A nanobody against a bacterial response regulator

The target was a bacterial response regulator: MKKILIVDDSVSIANAMRRALESLRYEVETLHESATFFDGRVTAFDPDLLILDINMPRFDGFYVLEMAKKINTCPRAKFLMCSTKIFEQDLNRARSLGADDFLIKPFNAAELTAKISALIGPP

The starting nanobody, numbered sequentially along its chain: EVQLVESGGGLVQAGGSLRLSCVASGIINDDDFFAWYRQPPGNERDWVATIFGDRTEYADSVKGRFTVSRDNAKNTLYLQMNSLEPEDTATYYCWDPLNKIWGQGTLVTVSS

Predicted complex (target, then binder):
């Protein structure tokens, strides 16, 4: 029973991913305000995977990734970064900050499932 | 062990100002991540503001009215609250996510 946290300011995108992953029997939660990432709720959920959108208001995905690693939030979790467009510089930056993989929007359910299975295995 | 102690809460008229303090028992650094939260009566704890290095961020409901700062020489975090509204009534907490420490809170009551 693998746990996935989706961090994305788009409620509609996060809910679509949540439903797709729940249908595959993952336990899924969503967080739409990145500034609350560090209030203890993420640690209490204890996700195996964080799907972290890059373009978010206030704290973008790079900032959340950097801070999560600095303060050792969910140290065993895998970080899947998600964005509409990623240049090579962004890929290098995310890897240097400790991201485990990337997913470029738009994607279908099969692409999402393949990335998740490669990072954390089956549900 | 780091401890956080808030002070500066009280009763204030709408439109007024208060400055909350959060004194840390240990040394704080410019790199440290601290946040202010508030819990309105009968509600969940809501994020208010965050300070990390030179970066500050605010909840939309307080942006332009509240300012977070720190004074490392005094191991103290501040929340300056201006143009207070009755909806700002809450117990205010400071939060250290690295050490997973909440303060005990300070009550702010804003009357009309």

Every structure and outcome here reflects a computed prediction of the interface, and none was measured in a laboratory.

1. Phe52Tyr + Thr56Ile + Glu57Val + Asn99Arg was predicted to bind about as well as the starting design, which remained the running best. In CDR2, Phe52 had rested against the target's Tyr63, Met67 and Lys70, and tyrosine kept Met67 and Lys70 but lost Tyr63. Val57 met the target's Arg58 and Phe59, as the glutamate had. Positions 56 and 99 made no lasting contact before or after.

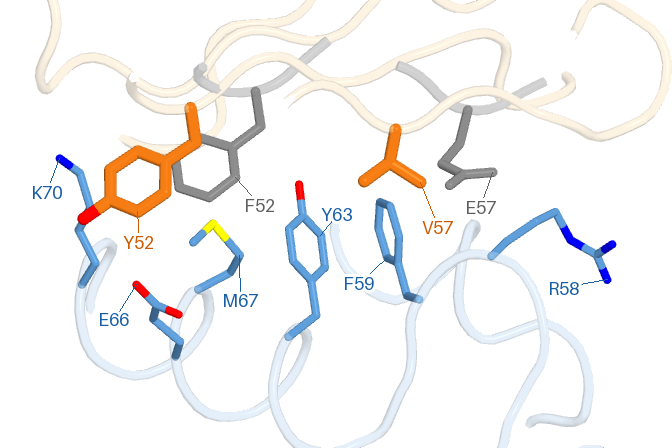
Phe52Tyr + Glu57Val, with old side chains in gray, new ones in orange, and target residues including Arg58, Phe59, Tyr63, Met67 and Lys70 in blue. These views use one predicted model apiece and draw its polar contacts as dashes; the text goes by what most predictions agree on, which may be fewer bonds.

2. Phe33Leu + Leu98Glu was predicted to stabilize the complex and became the running best. In CDR1, leucine lay against the target's Phe38 and Met67 just as phenylalanine had, offering a smaller hydrophobic group to the same nonpolar patch. In CDR3, Glu98 retained the old leucine's contact with the target's Ile71. The partners were unchanged, so the contacts did not explain the gain.

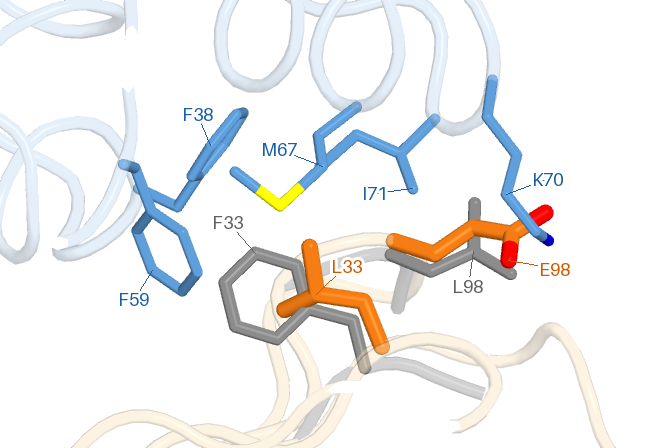
Phe33Leu + Leu98Glu beside the target's Phe38, Met67, Lys70 and Ile71.

3. Gly53Arg + Tyr58Glu was expected to give a stronger binder and was carried forward. Gly53 had no steady partner, whereas arginine formed a salt bridge with the target's Glu66. Position 58 gave up a glancing contact with the target's Arg58. Other contacts shifted, notably bringing the binder's Ala35 and Tyr37 against the target's Phe38. The new charge pair was a plausible source of the gain, though it was not tested alone.

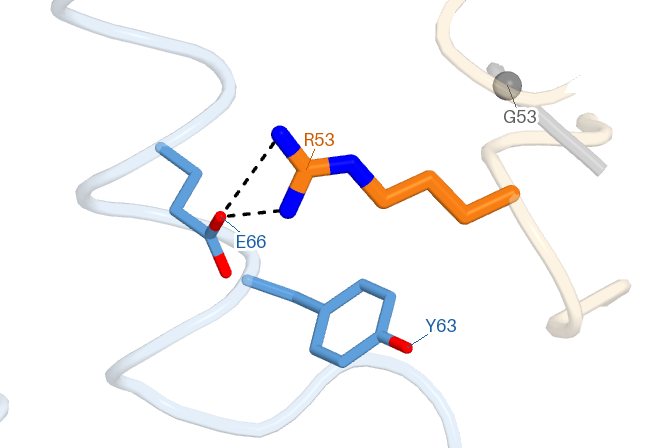
Gly53Arg with the target's Tyr63 and Glu66.

4. Thr50Ile + Phe52Tyr + Arg53Thr + Pro97Asn was predicted to be severely damaging and was dropped. The nanobody could no longer be placed reliably on the target, leaving only the old contacts to interpret. Thr50 had hydrogen-bonded to the backbone of the target's Ala35, which an isoleucine side chain cannot do, and threonine could not replace the charge that Arg53 offered Glu66. Phe52 and Pro97 had both covered nonpolar target surface. Any of these changes could have contributed.

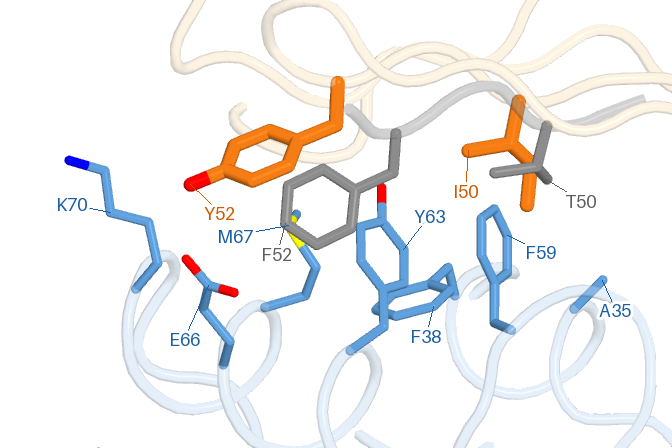
Phe52Tyr + Thr50Ile among the target's Ala35, Phe38, Phe59, Tyr63 and Met67.

5. With Leu33Phe + Pro97Glu, the nanobody was predicted to bind far worse, and the running best stood. No dependable binding mode emerged. Leu33 had touched the target's Phe38, Met67 and Ile71, and Pro97 had also leaned on Phe38. Since the starting design had accommodated Phe33, the cost of placing a carboxylate against an aromatic ring seemed the likelier explanation for so large a loss.

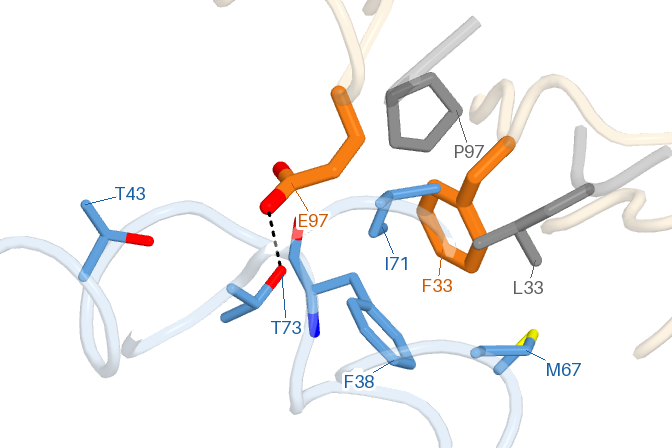
Leu33Phe + Pro97Glu near the target's Phe38, Met67 and Ile71.

6. Phe52Tyr + Asp54Thr + Glu57Val + Glu58Tyr was expected to yield a weaker binder and was not kept. Tyr52 gained a hydrogen bond to the target's Glu66 but lost contact with Phe59 and Lys70. Thr54 lacked the aspartate's hydrogen bond to the target's Tyr63. Val57 gave up a salt bridge to the target's Arg58, which paired with the binder's Asp60 instead and was only grazed by Tyr58. Some packing on the target's Phe38 and Ile71 also disappeared, and the new interactions apparently failed to compensate.

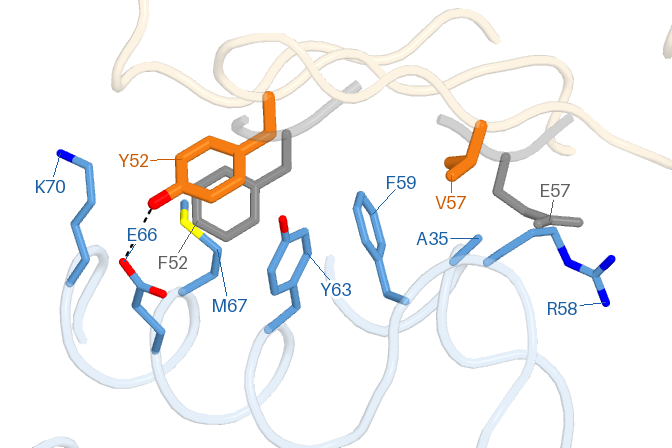
Phe52Tyr + Glu57Val with the target's Arg58, Phe59, Tyr63, Glu66 and Met67.

7. Phe52Met + Asp54Thr + Thr56Ile + Pro97Met was predicted to be advantageous, and all four changes entered the running best. Met52 kept the target's Phe59, Tyr63 and Met67 as neighbors, left Glu66 and Lys70, and reached Phe38, while its backbone hydrogen-bonded to Tyr63. A flexible nonpolar chain may have fitted this aromatic cluster better than a rigid ring. Met97 maintained the proline's contact with the target's Phe38, and Thr54 and Ile56 had no steady partners. Their individual shares in the gain remained unknown.

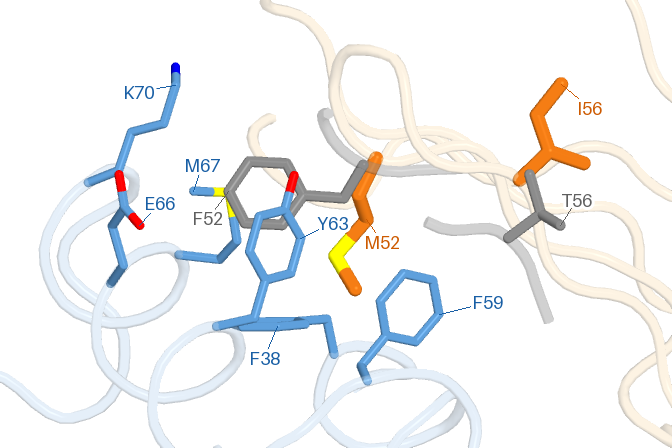
Phe52Met + Thr56Ile with the target's Phe38, Phe59, Tyr63 and Met67.

8. Asp31Gln + Thr50Phe + Arg55Leu + Glu98Ile was predicted to destabilize the complex greatly and was discarded. Its position on the target was uncertain. Asp31 had formed a salt bridge with the target's Lys70, which neutral glutamine could not preserve. Thr50 had sat against the target's Phe59, where a bulky ring may not have fitted. Arg55 had lain along the target's Phe59 and Tyr63, and Glu98 against Ile71, so every change altered an interface residue.

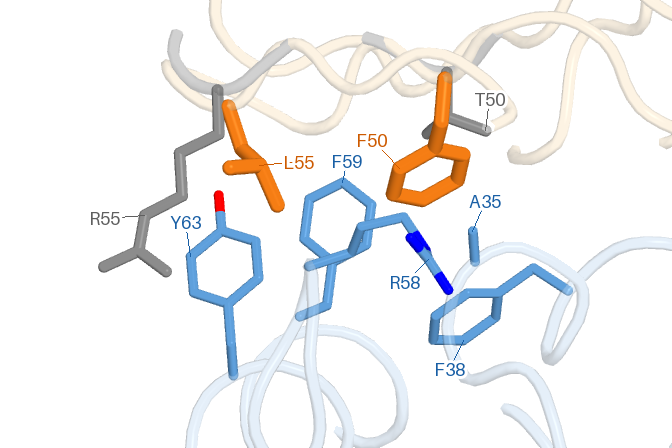
Thr50Phe + Arg55Leu laid onto the earlier design's pose, with the target's Ala35, Phe38, Phe59 and Tyr63.

9. Asn29Thr + Lys100Arg was predicted to be tolerated without benefit, so the running best was unchanged. Neither residue at position 29 engaged the target steadily. Lys100 had rested on the target's Thr43, and arginine kept the positive charge while only brushing that residue. Both positions appeared peripheral to recognition.

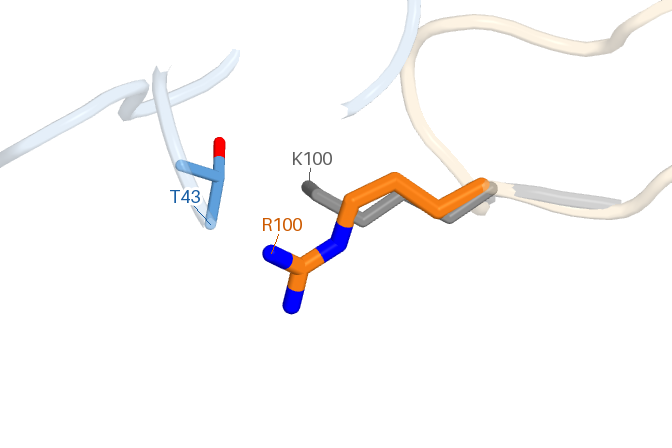
Lys100Arg beside the target's Thr43.

10. Leu33Arg + Arg53His + Glu58Val + Glu98Lys was expected to make a much weaker binder and was set aside. No convincing arrangement of the complex was found. Leu33 had contacted the target's Met67, Lys70 and Ile71, and Glu98 had also touched Ile71, so the new positive charges may have been repelled by Lys70. Histidine, shorter than arginine and mostly neutral, was unlikely to sustain the salt bridge to the target's Glu66. Glu58 had made only marginal contact.

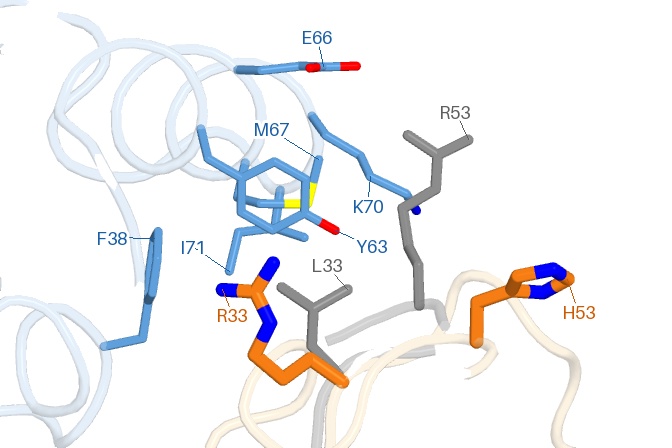
Leu33Arg + Arg53His laid onto the earlier design's pose, with the target's Glu66, Met67, Lys70 and Ile71.

11. Asp32Ser + Leu33Ser + Glu57Gly was predicted to bind better and became the running best. The changed residues themselves made less contact: Ser33 only skimmed the target's Met67, Gly57 scarcely reached its Arg58 and Phe59, and position 32 remained unengaged. Elsewhere, however, Tyr37 gained a hydrogen bond to the target's Asp39, Trp95 settled against Phe38, and Glu98 formed a salt bridge with Lys70, while Lys100 left Thr43. The smaller side chains may have let the rest of the nanobody seat more favorably.

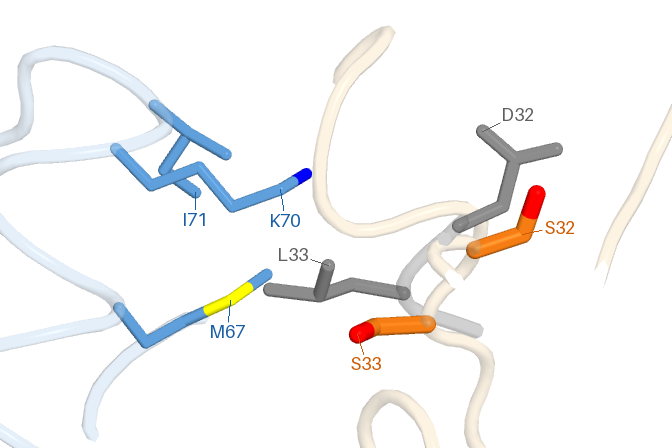
Leu33Ser + Asp32Ser with the target's Met67, Lys70 and Ile71.

12. Arg53Gln + Glu58Gln was predicted to destabilize the complex and was not adopted. Gln53 touched the target's Met67, but the salt bridge to Glu66 was gone. Position 58 grazed the target's Arg58 both before and after. Taken with step 3, this supported the value of a positive charge at position 53, although position 58 changed on both occasions.

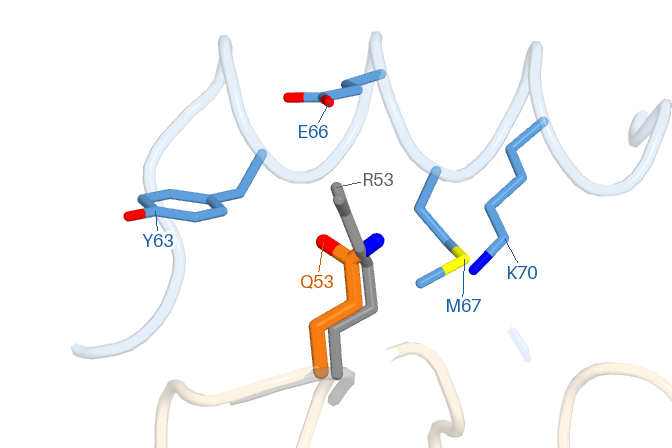
Arg53Gln with the target's Tyr63, Glu66, Met67 and Lys70.

13. After Arg55Leu + Gly57Ala, binding was predicted to be far worse, and neither change was kept. The variant had no reliable placement. Arg55 had rested on the target's Phe59 and Tyr63, and leucine lacks both its reach and the flat, cationic group that suits aromatic rings. Gly57 had made only faint contact with the target's Arg58 and Phe59. Larger residues had occupied position 57 earlier, and Arg55Leu also featured in step 8, so suspicion fell mainly on the loss of arginine.

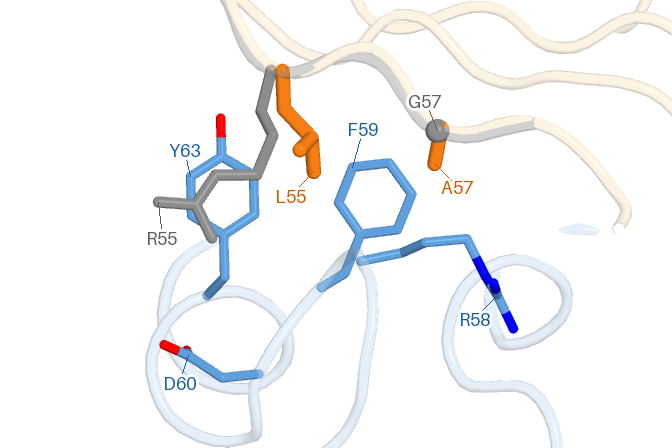
Arg55Leu + Gly57Ala laid onto the earlier design's pose, with the target's Arg58, Phe59 and Tyr63.

14. Ser33Pro + Gly57Asn + Met97Leu was predicted to be highly damaging, leaving the running best in place. The bound geometry was unresolved. Met97 had spanned the target's Phe38 and Met67, which branched leucine might have covered less well. Ser33 and Gly57 had hardly touched the target, but introducing proline and removing glycine both restrict a backbone, so a change in shape was also possible.

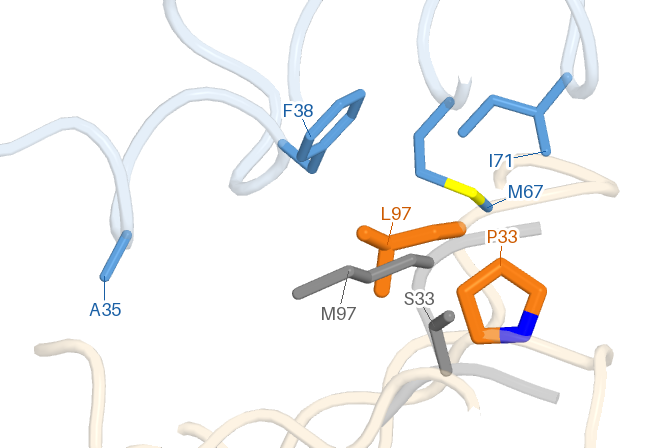
Met97Leu + Ser33Pro near the target's Ala35, Phe38, Met67 and Ile71.

15. Ser33Pro + Thr50Leu + Gly57Asn was expected to produce a far weaker binder and was rejected. Again there was no trustworthy placement. Leucine added bulk where Thr50 had met the target's Phe59. Met97 was intact this time, so the shared Ser33Pro + Gly57Asn pair could have accounted for both this step and the previous one, though harm at positions 50 and 97 was not excluded.

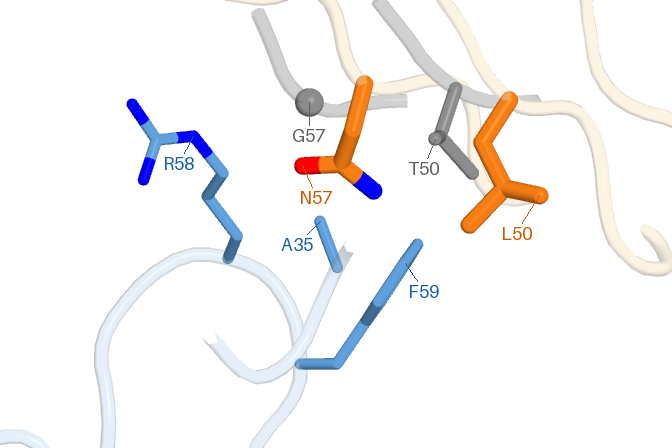
Thr50Leu + Gly57Asn with the target's Ala35, Arg58 and Phe59.

16. Met52Tyr + Arg53Glu + Glu58Tyr + Met97Pro was predicted to bind much worse and was not retained. Glu53 placed a negative charge close to the target's Glu66 and paired with Lys70, which lost its salt bridges to the binder's Asp31 and Glu98. Tyr52 still touched the target's Tyr63 and Met67 but lost Phe38, Phe59 and the backbone hydrogen bond. Pro97 also lost Phe38, and position 58 stayed marginal. Charge repulsion and poorer nonpolar coverage probably acted together.

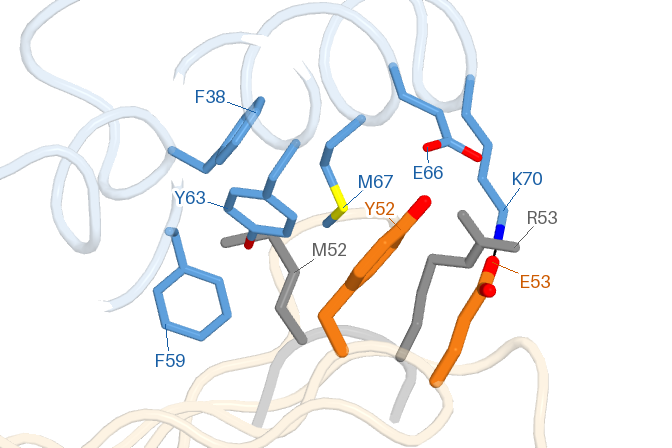
Met52Tyr + Arg53Glu among the target's Phe38, Phe59, Tyr63, Glu66, Met67 and Lys70.

The best design overall came from step 11 and was predicted to bind far better than the start, with a confidently modelled interface. It carried Asp32Ser + Phe33Ser + Phe52Met + Gly53Arg + Asp54Thr + Thr56Ile + Glu57Gly + Tyr58Glu + Pro97Met + Leu98Glu.

Its sequence was: EVQLVESGGGLVQAGGSLRLSCVASGIINDDSSFAWYRQPPGNERDWVATIMRTRIGEADSVKGRFTVSRDNAKNTLYLQMNSLEPEDTATYYCWDMENKIWGQGTLVTVSS

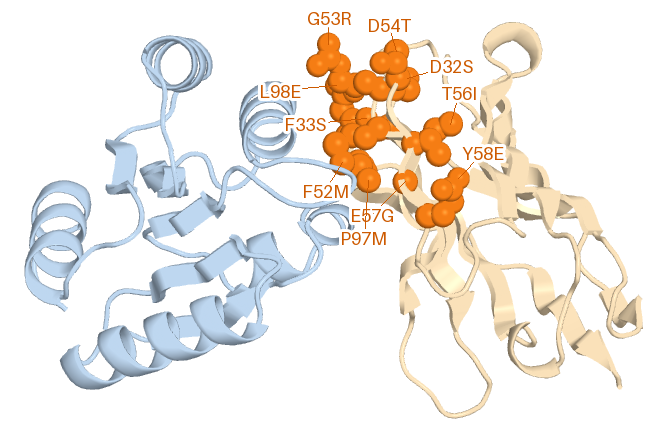
The final complex, with the target in pale blue, the binder in pale orange and side chains that differ from the start as orange spheres.

The predictions favored a binder that covered the target's nonpolar patch of Phe38, Phe59, Tyr63 and Met67. Flexible methionines at binder positions 52 and 97 suited it, together with a small Thr50 and an Arg55 lying along the aromatic rings. Three binder aromatics were never varied but also carried the interface: Trp95 hydrogen-bonded to the backbone of the target's Phe38, Tyr37 bonded to Asp39, and Trp47 covered Glu33, Ala35, Thr36 and Arg58.

Around that patch, the predictions favored complementary charges: the binder's Arg53 opposite the target's Glu66, Asp31 and Glu98 opposite Lys70, and Asp60 opposite Arg58. Serine at 33 and glycine at 57 were favored in combination, despite making little contact.

The predictions disfavored variants that removed or reversed the charge at binder position 53, enlarged Thr50, replaced Arg55 with leucine, put arginine or proline at 33, or put asparagine, glutamate or leucine at 97. Tyrosine at 52 never appeared in an improved design. Because every step combined changes, these are best treated as substitutions to avoid first, with their separate costs unknown.